Student: The target is an HdeA/HdeB family protein from Roseobacteraceae, with this sequence: MRNLTIASCLSLVVLSSPVFADKAEECQLQADIVTRATELRIERNSQKKTLEIMTSGEDEAVAEAYIGAVPAIVDWIYTLKRKELKQEVGPGESYYSSCVAQ

The starting binder is this nanobody: DVQLVESGGGLVQAGGSLRLSCAASGFTFGDLGAYWGRQAPGKGREWVSGISYDGSVTAYASSVKGRFTISRDNAKNTLYLQMNNLKPEDTALYYCARLSSRYSGGGPVIETHWGQGTQVTVSS

Every structure here, and every verdict on whether an edit strengthens, weakens or preserves binding, is computed rather than measured.

Numbering each chain sequentially, what happens when the binder takes S52F and I110V together?

Tutor: Predicted affinity falls, so the starting design remains the current lead. In the binder's CDR2 loop, S52 only grazes the target's P71 and D75, while F52 rests against both and reaches Q47 and L51. In CDR3, V110 keeps the backbone hydrogen bonds to the target's S94 and S98 and still sits against W76 and Y95, but stops packing against S94. Binder A59 also loses contact with target I67. Either edit could be responsible, and the ring's added contacts do not carry the pair.

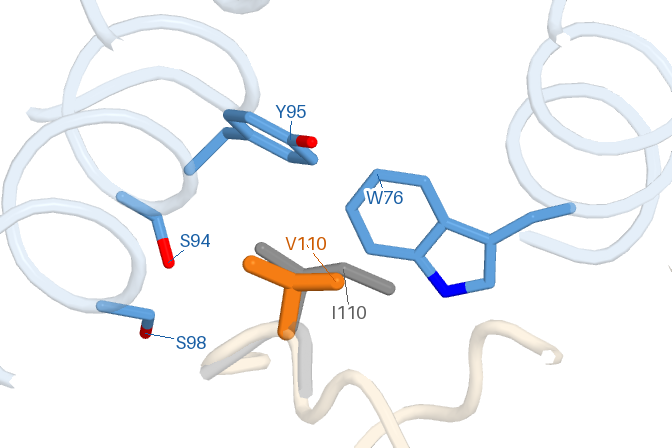
The binder's I110V edit is shown with the old side chain in gray, the new one in orange, and target residues W76, S94, Y95 and S98 in blue. The close-ups each come from a single predicted structure, whose polar contacts are dashed; some don't hold up in repeat predictions, and the text doesn't count them.

Student: What does G50D do?

Tutor: Predicted affinity decreases sharply, and the edit is dropped. G50, in CDR2, forms a hydrogen bond with the target's G68, backbone to backbone. With aspartate there, the binder cannot be placed reliably on the target. Glycine has no side chain and lets two backbones come very close, so there is probably no room here for a larger, charged residue.

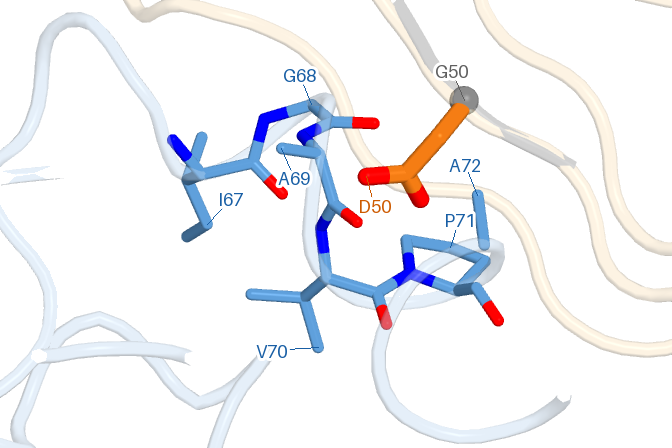
The G50D mutant is laid onto the earlier design's pose, beside target residues I67 through A72.

Student: How about G33Y?

Tutor: That mutant is far inferior by the score and is set aside. G33, in CDR1, makes a backbone hydrogen bond to the target's D75. The tyrosine version yields no trustworthy model of the complex, leaving no new contacts to read. A reasonable inference is that the bulky ring cannot fit where this loop meets the target helix.

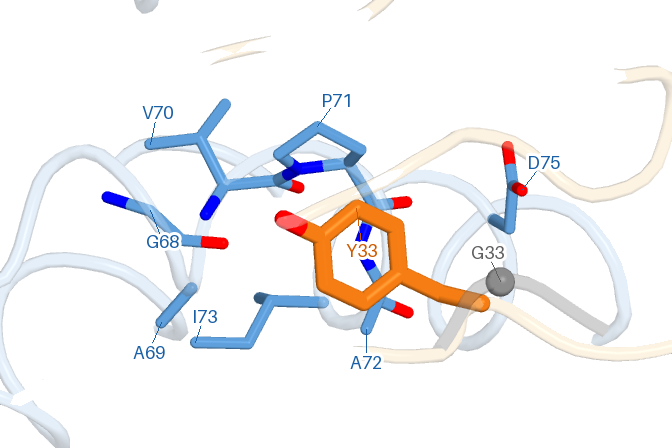
The G33Y mutant is superimposed on the earlier design's pose, with target residues G68 through I73 and D75.

Student: And V109S combined with T112I?

Tutor: Predicted affinity rises, and this mutant becomes the current lead. Both edits are in CDR3. T112 only skims the target's Y95 and Q102, whereas I112 nestles against Y95 and C99 and makes a backbone hydrogen bond to Q102. Binder position 109 stays marginal, with valine brushing target S94 and S98 and serine only S94.

Elsewhere, binder L32 and E46 gain packing against target W76 and A65 respectively, while binder A59 loses target I67 and binder P108 loses its backbone bond to target S94. A nonpolar side chain suits the tyrosine and cysteine surface, making T112I the likelier contributor, though this pair cannot separate the edits.

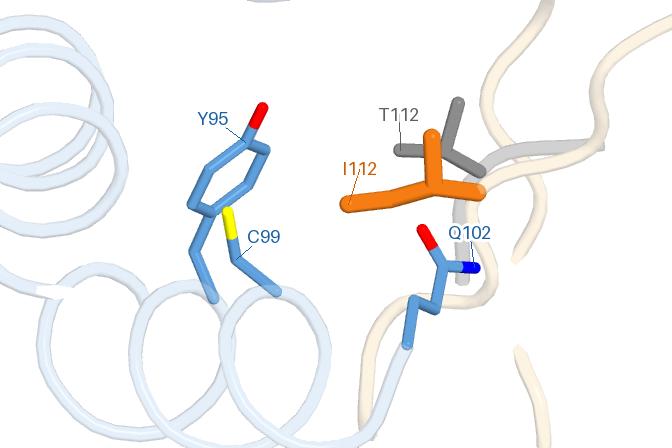
The T112I edit is shown with the target's Y95, C99 and Q102.

Student: What comes of L32K with S100I?

Tutor: The pair is inferior by the score, so neither edit stays. In CDR1, L32 lies against the target's D75 and W76, but K32 makes only glancing contact with D75 and T79. In CDR3, S100 lightly touches target W76, and I100 finds no consistent partner. The binder also loses Y35's packing against target A69, along with E46's packing and W47's backbone bond to target A65. You might expect lysine to pair with aspartate, but no such pairing appears. The scattered losses suggest a shift in how the binder sits, which either edit could cause.

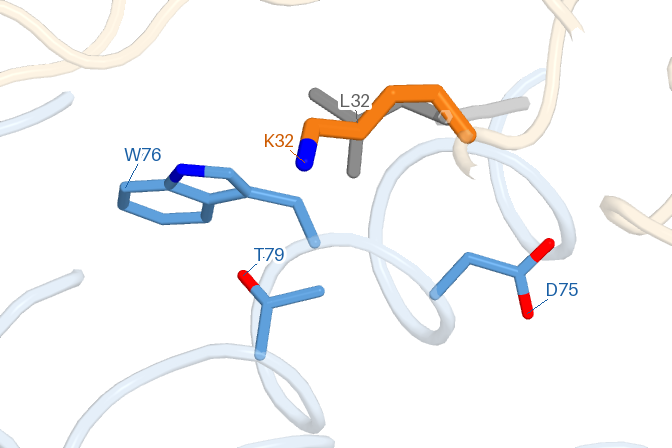
The L32K edit appears beside the target's D75, W76 and T79.

Student: How does the mutant with Y103I and I112T fare?

Tutor: Its predicted affinity decreases, and the current lead stands. Returning to threonine at 112 gives up the packing against target Y95 and C99 and the backbone bond to Q102. In the same loop, Y103 has faint contact with target L80 and E84, and I103 has no stable contact. Binder I110 also loses its backbone bond to target S94, and binder W114 no longer rests on target Q102. This fits a preference for isoleucine at 112, although Y103I may share the cost.

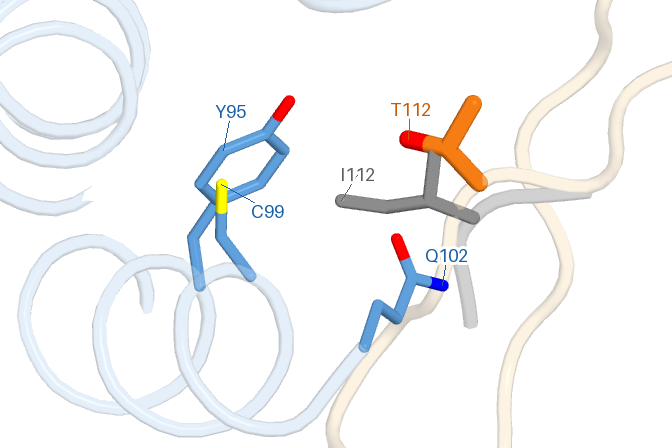
The I112T edit is drawn with target residues Y95, C99 and Q102.

Student: What about S109E alone?

Tutor: Predicted affinity is essentially unchanged, and the current lead keeps serine. Glutamate, like serine, merely brushes the target's S94. Binder I112 loses its backbone bond to target Q102 without evident cost, which suggests that this bond matters little.

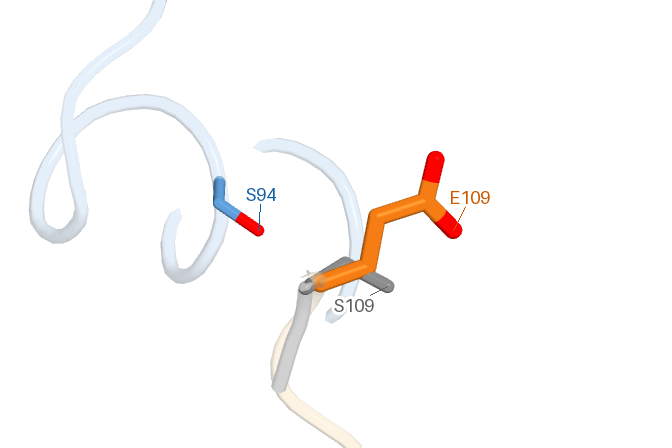
The S109E edit is shown next to the target's S94.

Student: And the opposite charge, S109R?

Tutor: It is about level by the score and is not adopted. Arginine also makes just a passing contact with target S94. Since neither charge makes a difference, these side chains probably point mostly into solvent.

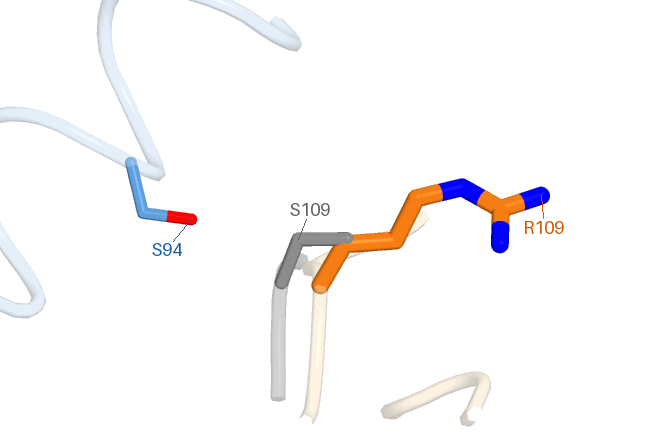
The S109R edit is shown next to the target's S94.

Student: What happens with L99M and I110L?

Tutor: Predicted affinity holds steady, and the current lead stays as it is. In CDR3, L99 packs against target I73, and M99 adds A72. L110 retains isoleucine's packing against target W76 and Y95 but lacks the backbone bonds to S94 and S98. Binder E46 loses its contact with target A65, and binder I112 loses those with target C99 and Q102. Both replacements are hydrophobic, which may preserve enough of the fit, but the contacts do not explain why the losses cost so little.

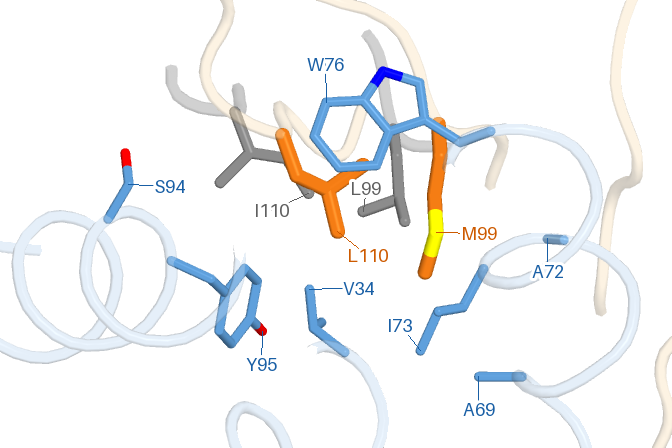
The I110L and L99M edits are shown among target residues including A72, I73, W76, S94 and Y95.

Student: What is the effect of L32F?

Tutor: The mutant is comparable by the score, so leucine stays. Where L32 sits against the target's D75 and W76, F32 only grazes D75. That packing therefore looks dispensable, and its loss alone is unlikely to explain the result for L32K with S100I.

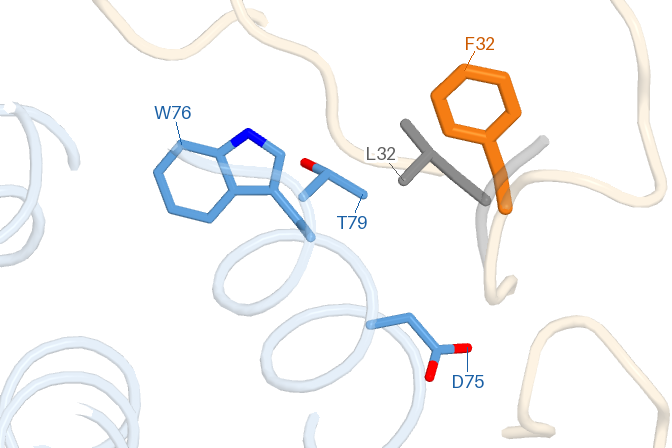
The L32F edit appears with target residues D75, W76 and T79.

Student: Suppose G106S is paired with I110L?

Tutor: Predicted affinity stays about the same, and neither edit is carried forward. In CDR3, G106 hardly reaches the target's Q87, while S106 makes a backbone hydrogen bond to it. Binder S109 gains a hydrogen bond to target S94 too. Against that, L110 again keeps its packing on target W76 and Y95 without the backbone bonds to S94 and S98, and binder E46 and I112 lose the same contacts as in the other I110L mutant. Gains and losses may roughly cancel.

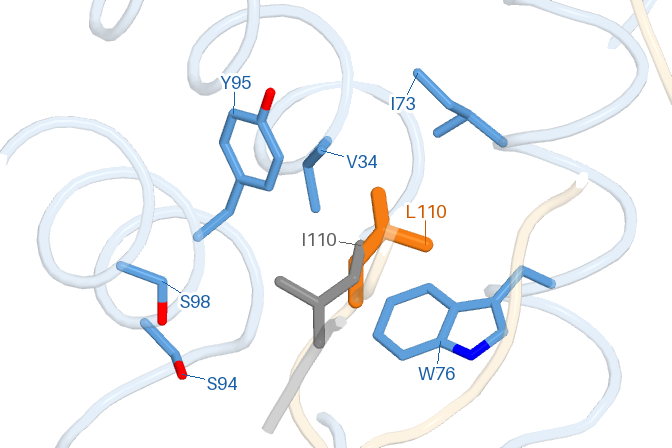
The I110L edit is drawn with target residues including W76, S94, Y95 and S98.

Student: How does P108T turn out?

Tutor: Predicted affinity increases, making this mutant the current lead. P108, in CDR3, rests against the target's E84. Threonine keeps that packing and adds a hydrogen bond to E84 and a backbone hydrogen bond to target Q87. As a lone edit, it earns the credit. The likely reason is that threonine offers a hydroxyl and a backbone NH, both absent in proline, to a polar patch of the target.

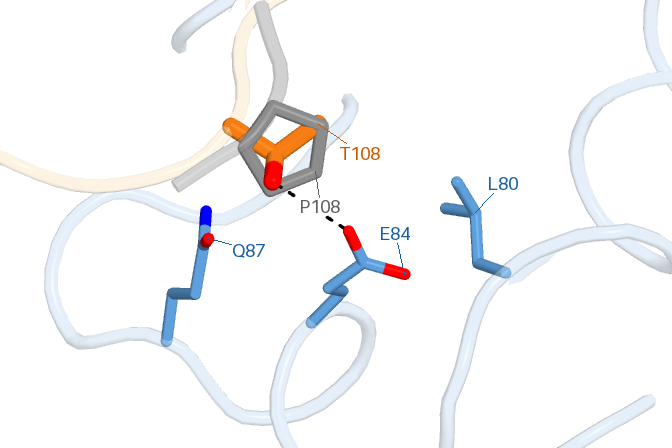
The P108T edit is shown with the target's L80, E84 and Q87.

Student: And next door, G107S?

Tutor: There is no appreciable change in predicted affinity, so glycine remains. Both residues only skim the target's Q87. A hydroxyl presumably helps only where it is placed to meet a partner.

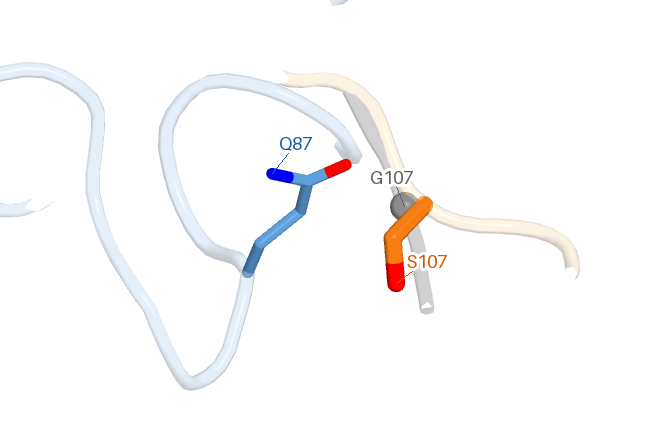
The G107S edit appears beside the target's Q87.

Student: What do S109F and I110A do together?

Tutor: This mutant is superior by the score and takes over as the current lead. S109 has only slight contact with target W76 and S94, whereas F109 packs against V89 and S94. Despite its small size, A110 keeps isoleucine's packing partners, target W76, S94 and Y95, and the backbone bonds to S94 and S98. Binder L99 also gains contact with target Y95. Perhaps the ring reaches a nonpolar spot that the other residues tried at 109 miss, while alanine lets the loop settle closely. Neither edit is tested alone, so the gain belongs to the pair.

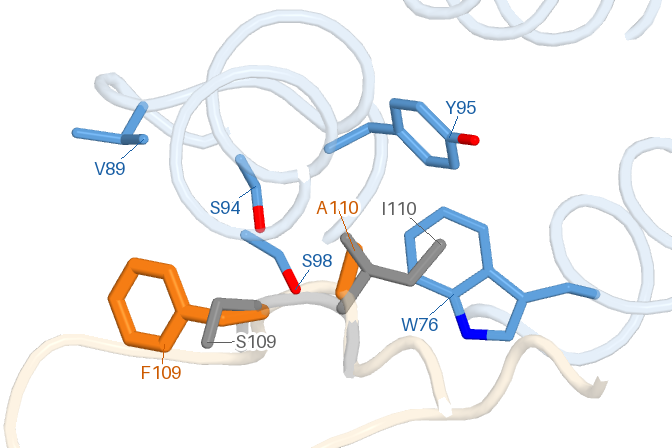
The I110A and S109F edits are shown with target residues W76, V89, S94, Y95 and S98.

Student: What about T108P with I112T?

Tutor: Predicted affinity falls, so T108 and I112 are retained. Proline packs against target L80 and E84 and makes a backbone bond to S94, but forfeits the hydrogen bonds to E84 and Q87. T112 keeps the backbone bond to target Q102 while losing the packing against Y95, S98 and C99. Binder A59 gains target T55, but binder W47 loses its hydrogen bond to target Q30, and binder F109 and A110 lose their packing against target V89 and S94 respectively. Both edits restore starting residues, and the result agrees with the earlier ones at these positions.

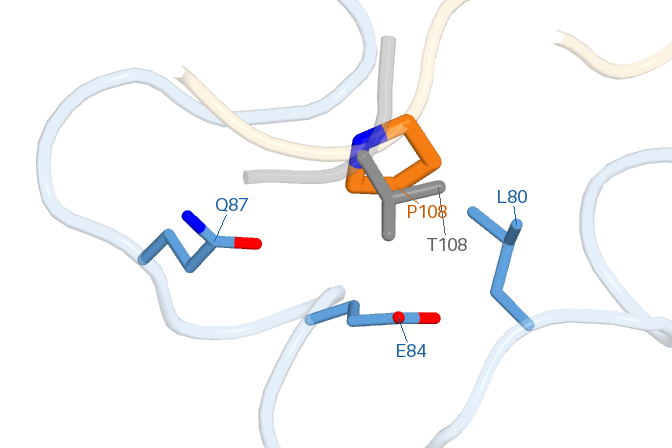
The T108P edit is drawn with target residues L80, E84 and Q87.

Student: How does G33S do?

Tutor: It is inferior by the score, and glycine stays. In place of glycine's backbone bond to target D75, serine makes a hydrogen bond to D75 and packs against it and A72. Meanwhile, binder L32 comes away from target D75 and W76. L32F loses similar packing harmlessly, so the contacts do not fully explain the decline. Taken with G33Y, it suggests a tight spot, or a backbone shape that suits glycine, where a small side chain costs something and a large one much more.

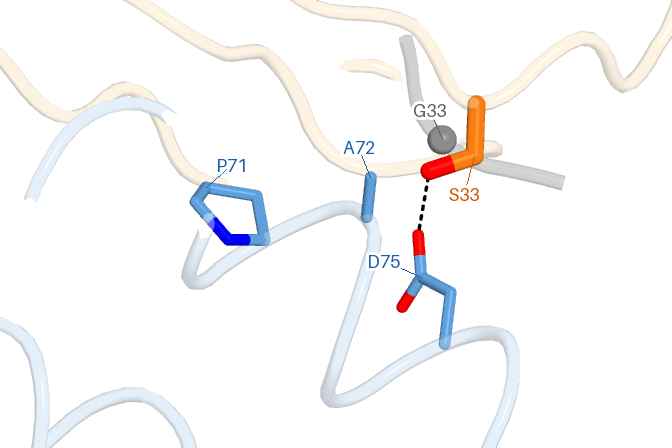
The G33S edit is shown beside the target's P71, A72 and D75.

Student: What follows from L99F and A110E?

Tutor: Predicted affinity decreases, and both edits are discarded. F99 has the same target partners as leucine: I73, W76 and Y95. E110 still meets target W76 and forms a hydrogen bond with S94, but loses alanine's packing against S94 and Y95 and its backbone bonds to S94 and S98. Binder F109 and I112 lose their packing against target V89 and S98 respectively, and binder W47 loses its hydrogen bond to target Q30. A charge pressed against aromatic residues is a plausible cause, since it must shed water, though the larger ring at 99 could contribute.

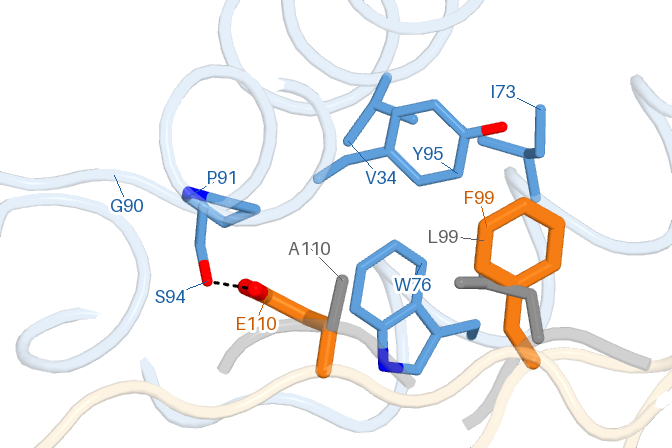
The A110E and L99F edits appear among target residues including I73, W76, S94 and Y95.

Student: And Y53W?

Tutor: The mutant is about equal by the score, so the current lead keeps tyrosine. At this CDR2 position, both aromatic residues lie against target D75 and make a backbone hydrogen bond to it. The larger ring seems to add nothing useful.

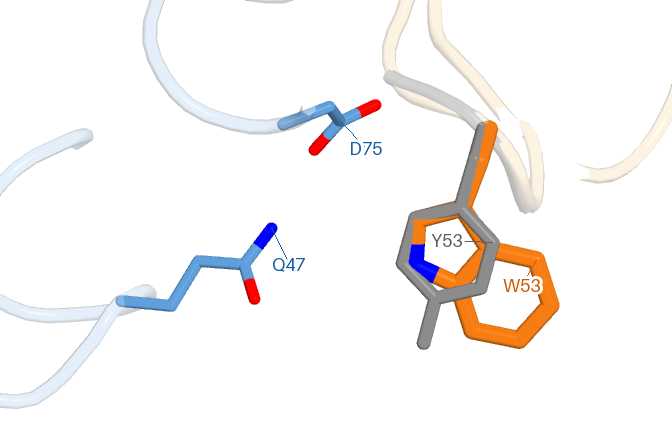
The Y53W edit is shown with the target's Q47 and D75.

Student: Which design comes out best overall?

Tutor: The current lead, which differs from the start by P108T, V109F, I110A and T112I, all in CDR3. Its predicted affinity is far higher than the starting design's, and its interface is modelled with confidence. Its sequence is: DVQLVESGGGLVQAGGSLRLSCAASGFTFGDLGAYWGRQAPGKGREWVSGISYDGSVTAYASSVKGRFTISRDNAKNTLYLQMNNLKPEDTALYYCARLSSRYSGGGTFAEIHWGQGTQVTVSS

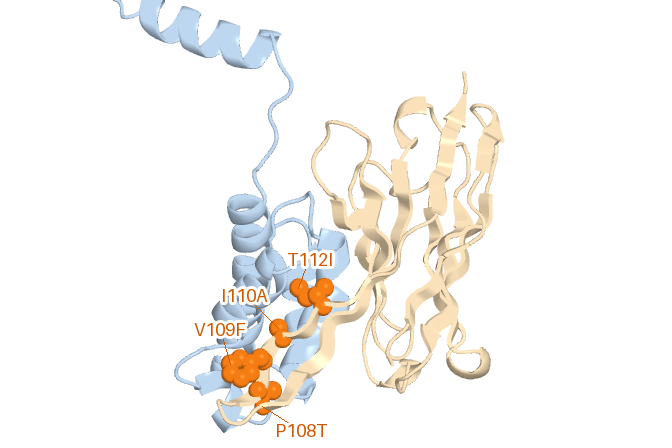
The whole final complex is shown with the target in pale blue, the binder in pale orange, and the side chains that differ from the start as orange spheres.

Student: So what does this target want from a binder?

Tutor: The predictions favor glycine at binder positions 33 and 50, where the backbone bonds to target D75 and G68. Around them, the modelled interface uses the binder's aromatic Y35 against target A69 and A72, its framework W47 against target Q30 and the stretch from A65 to A69, and either tyrosine or tryptophan at 53 against target D75. Y35 and W47 are never edited, so their importance is inferred from contacts alone.

In CDR3, the predictions favor threonine at 108 for hydrogen bonds to target E84 and Q87, followed by nonpolar residues: phenylalanine at 109 together with alanine at 110, covering target V89, S94, Y95 and W76, and isoleucine at 112 against target Y95, S98 and C99. Hydrophobic L99 on the binder completes that patch against target I73, W76 and Y95.

They disfavor replacing the glycines at 33 and 50, above all with the bulky or charged residues tried there. On the weaker evidence of paired edits, they also argue against lysine at 32, glutamate at 110 and threonine at 112. Extra contacts alone are a poor guide, and the favored design keeps the close backbone fit while matching polar groups to the target's polar patch and nonpolar ones to its hydrophobic surface.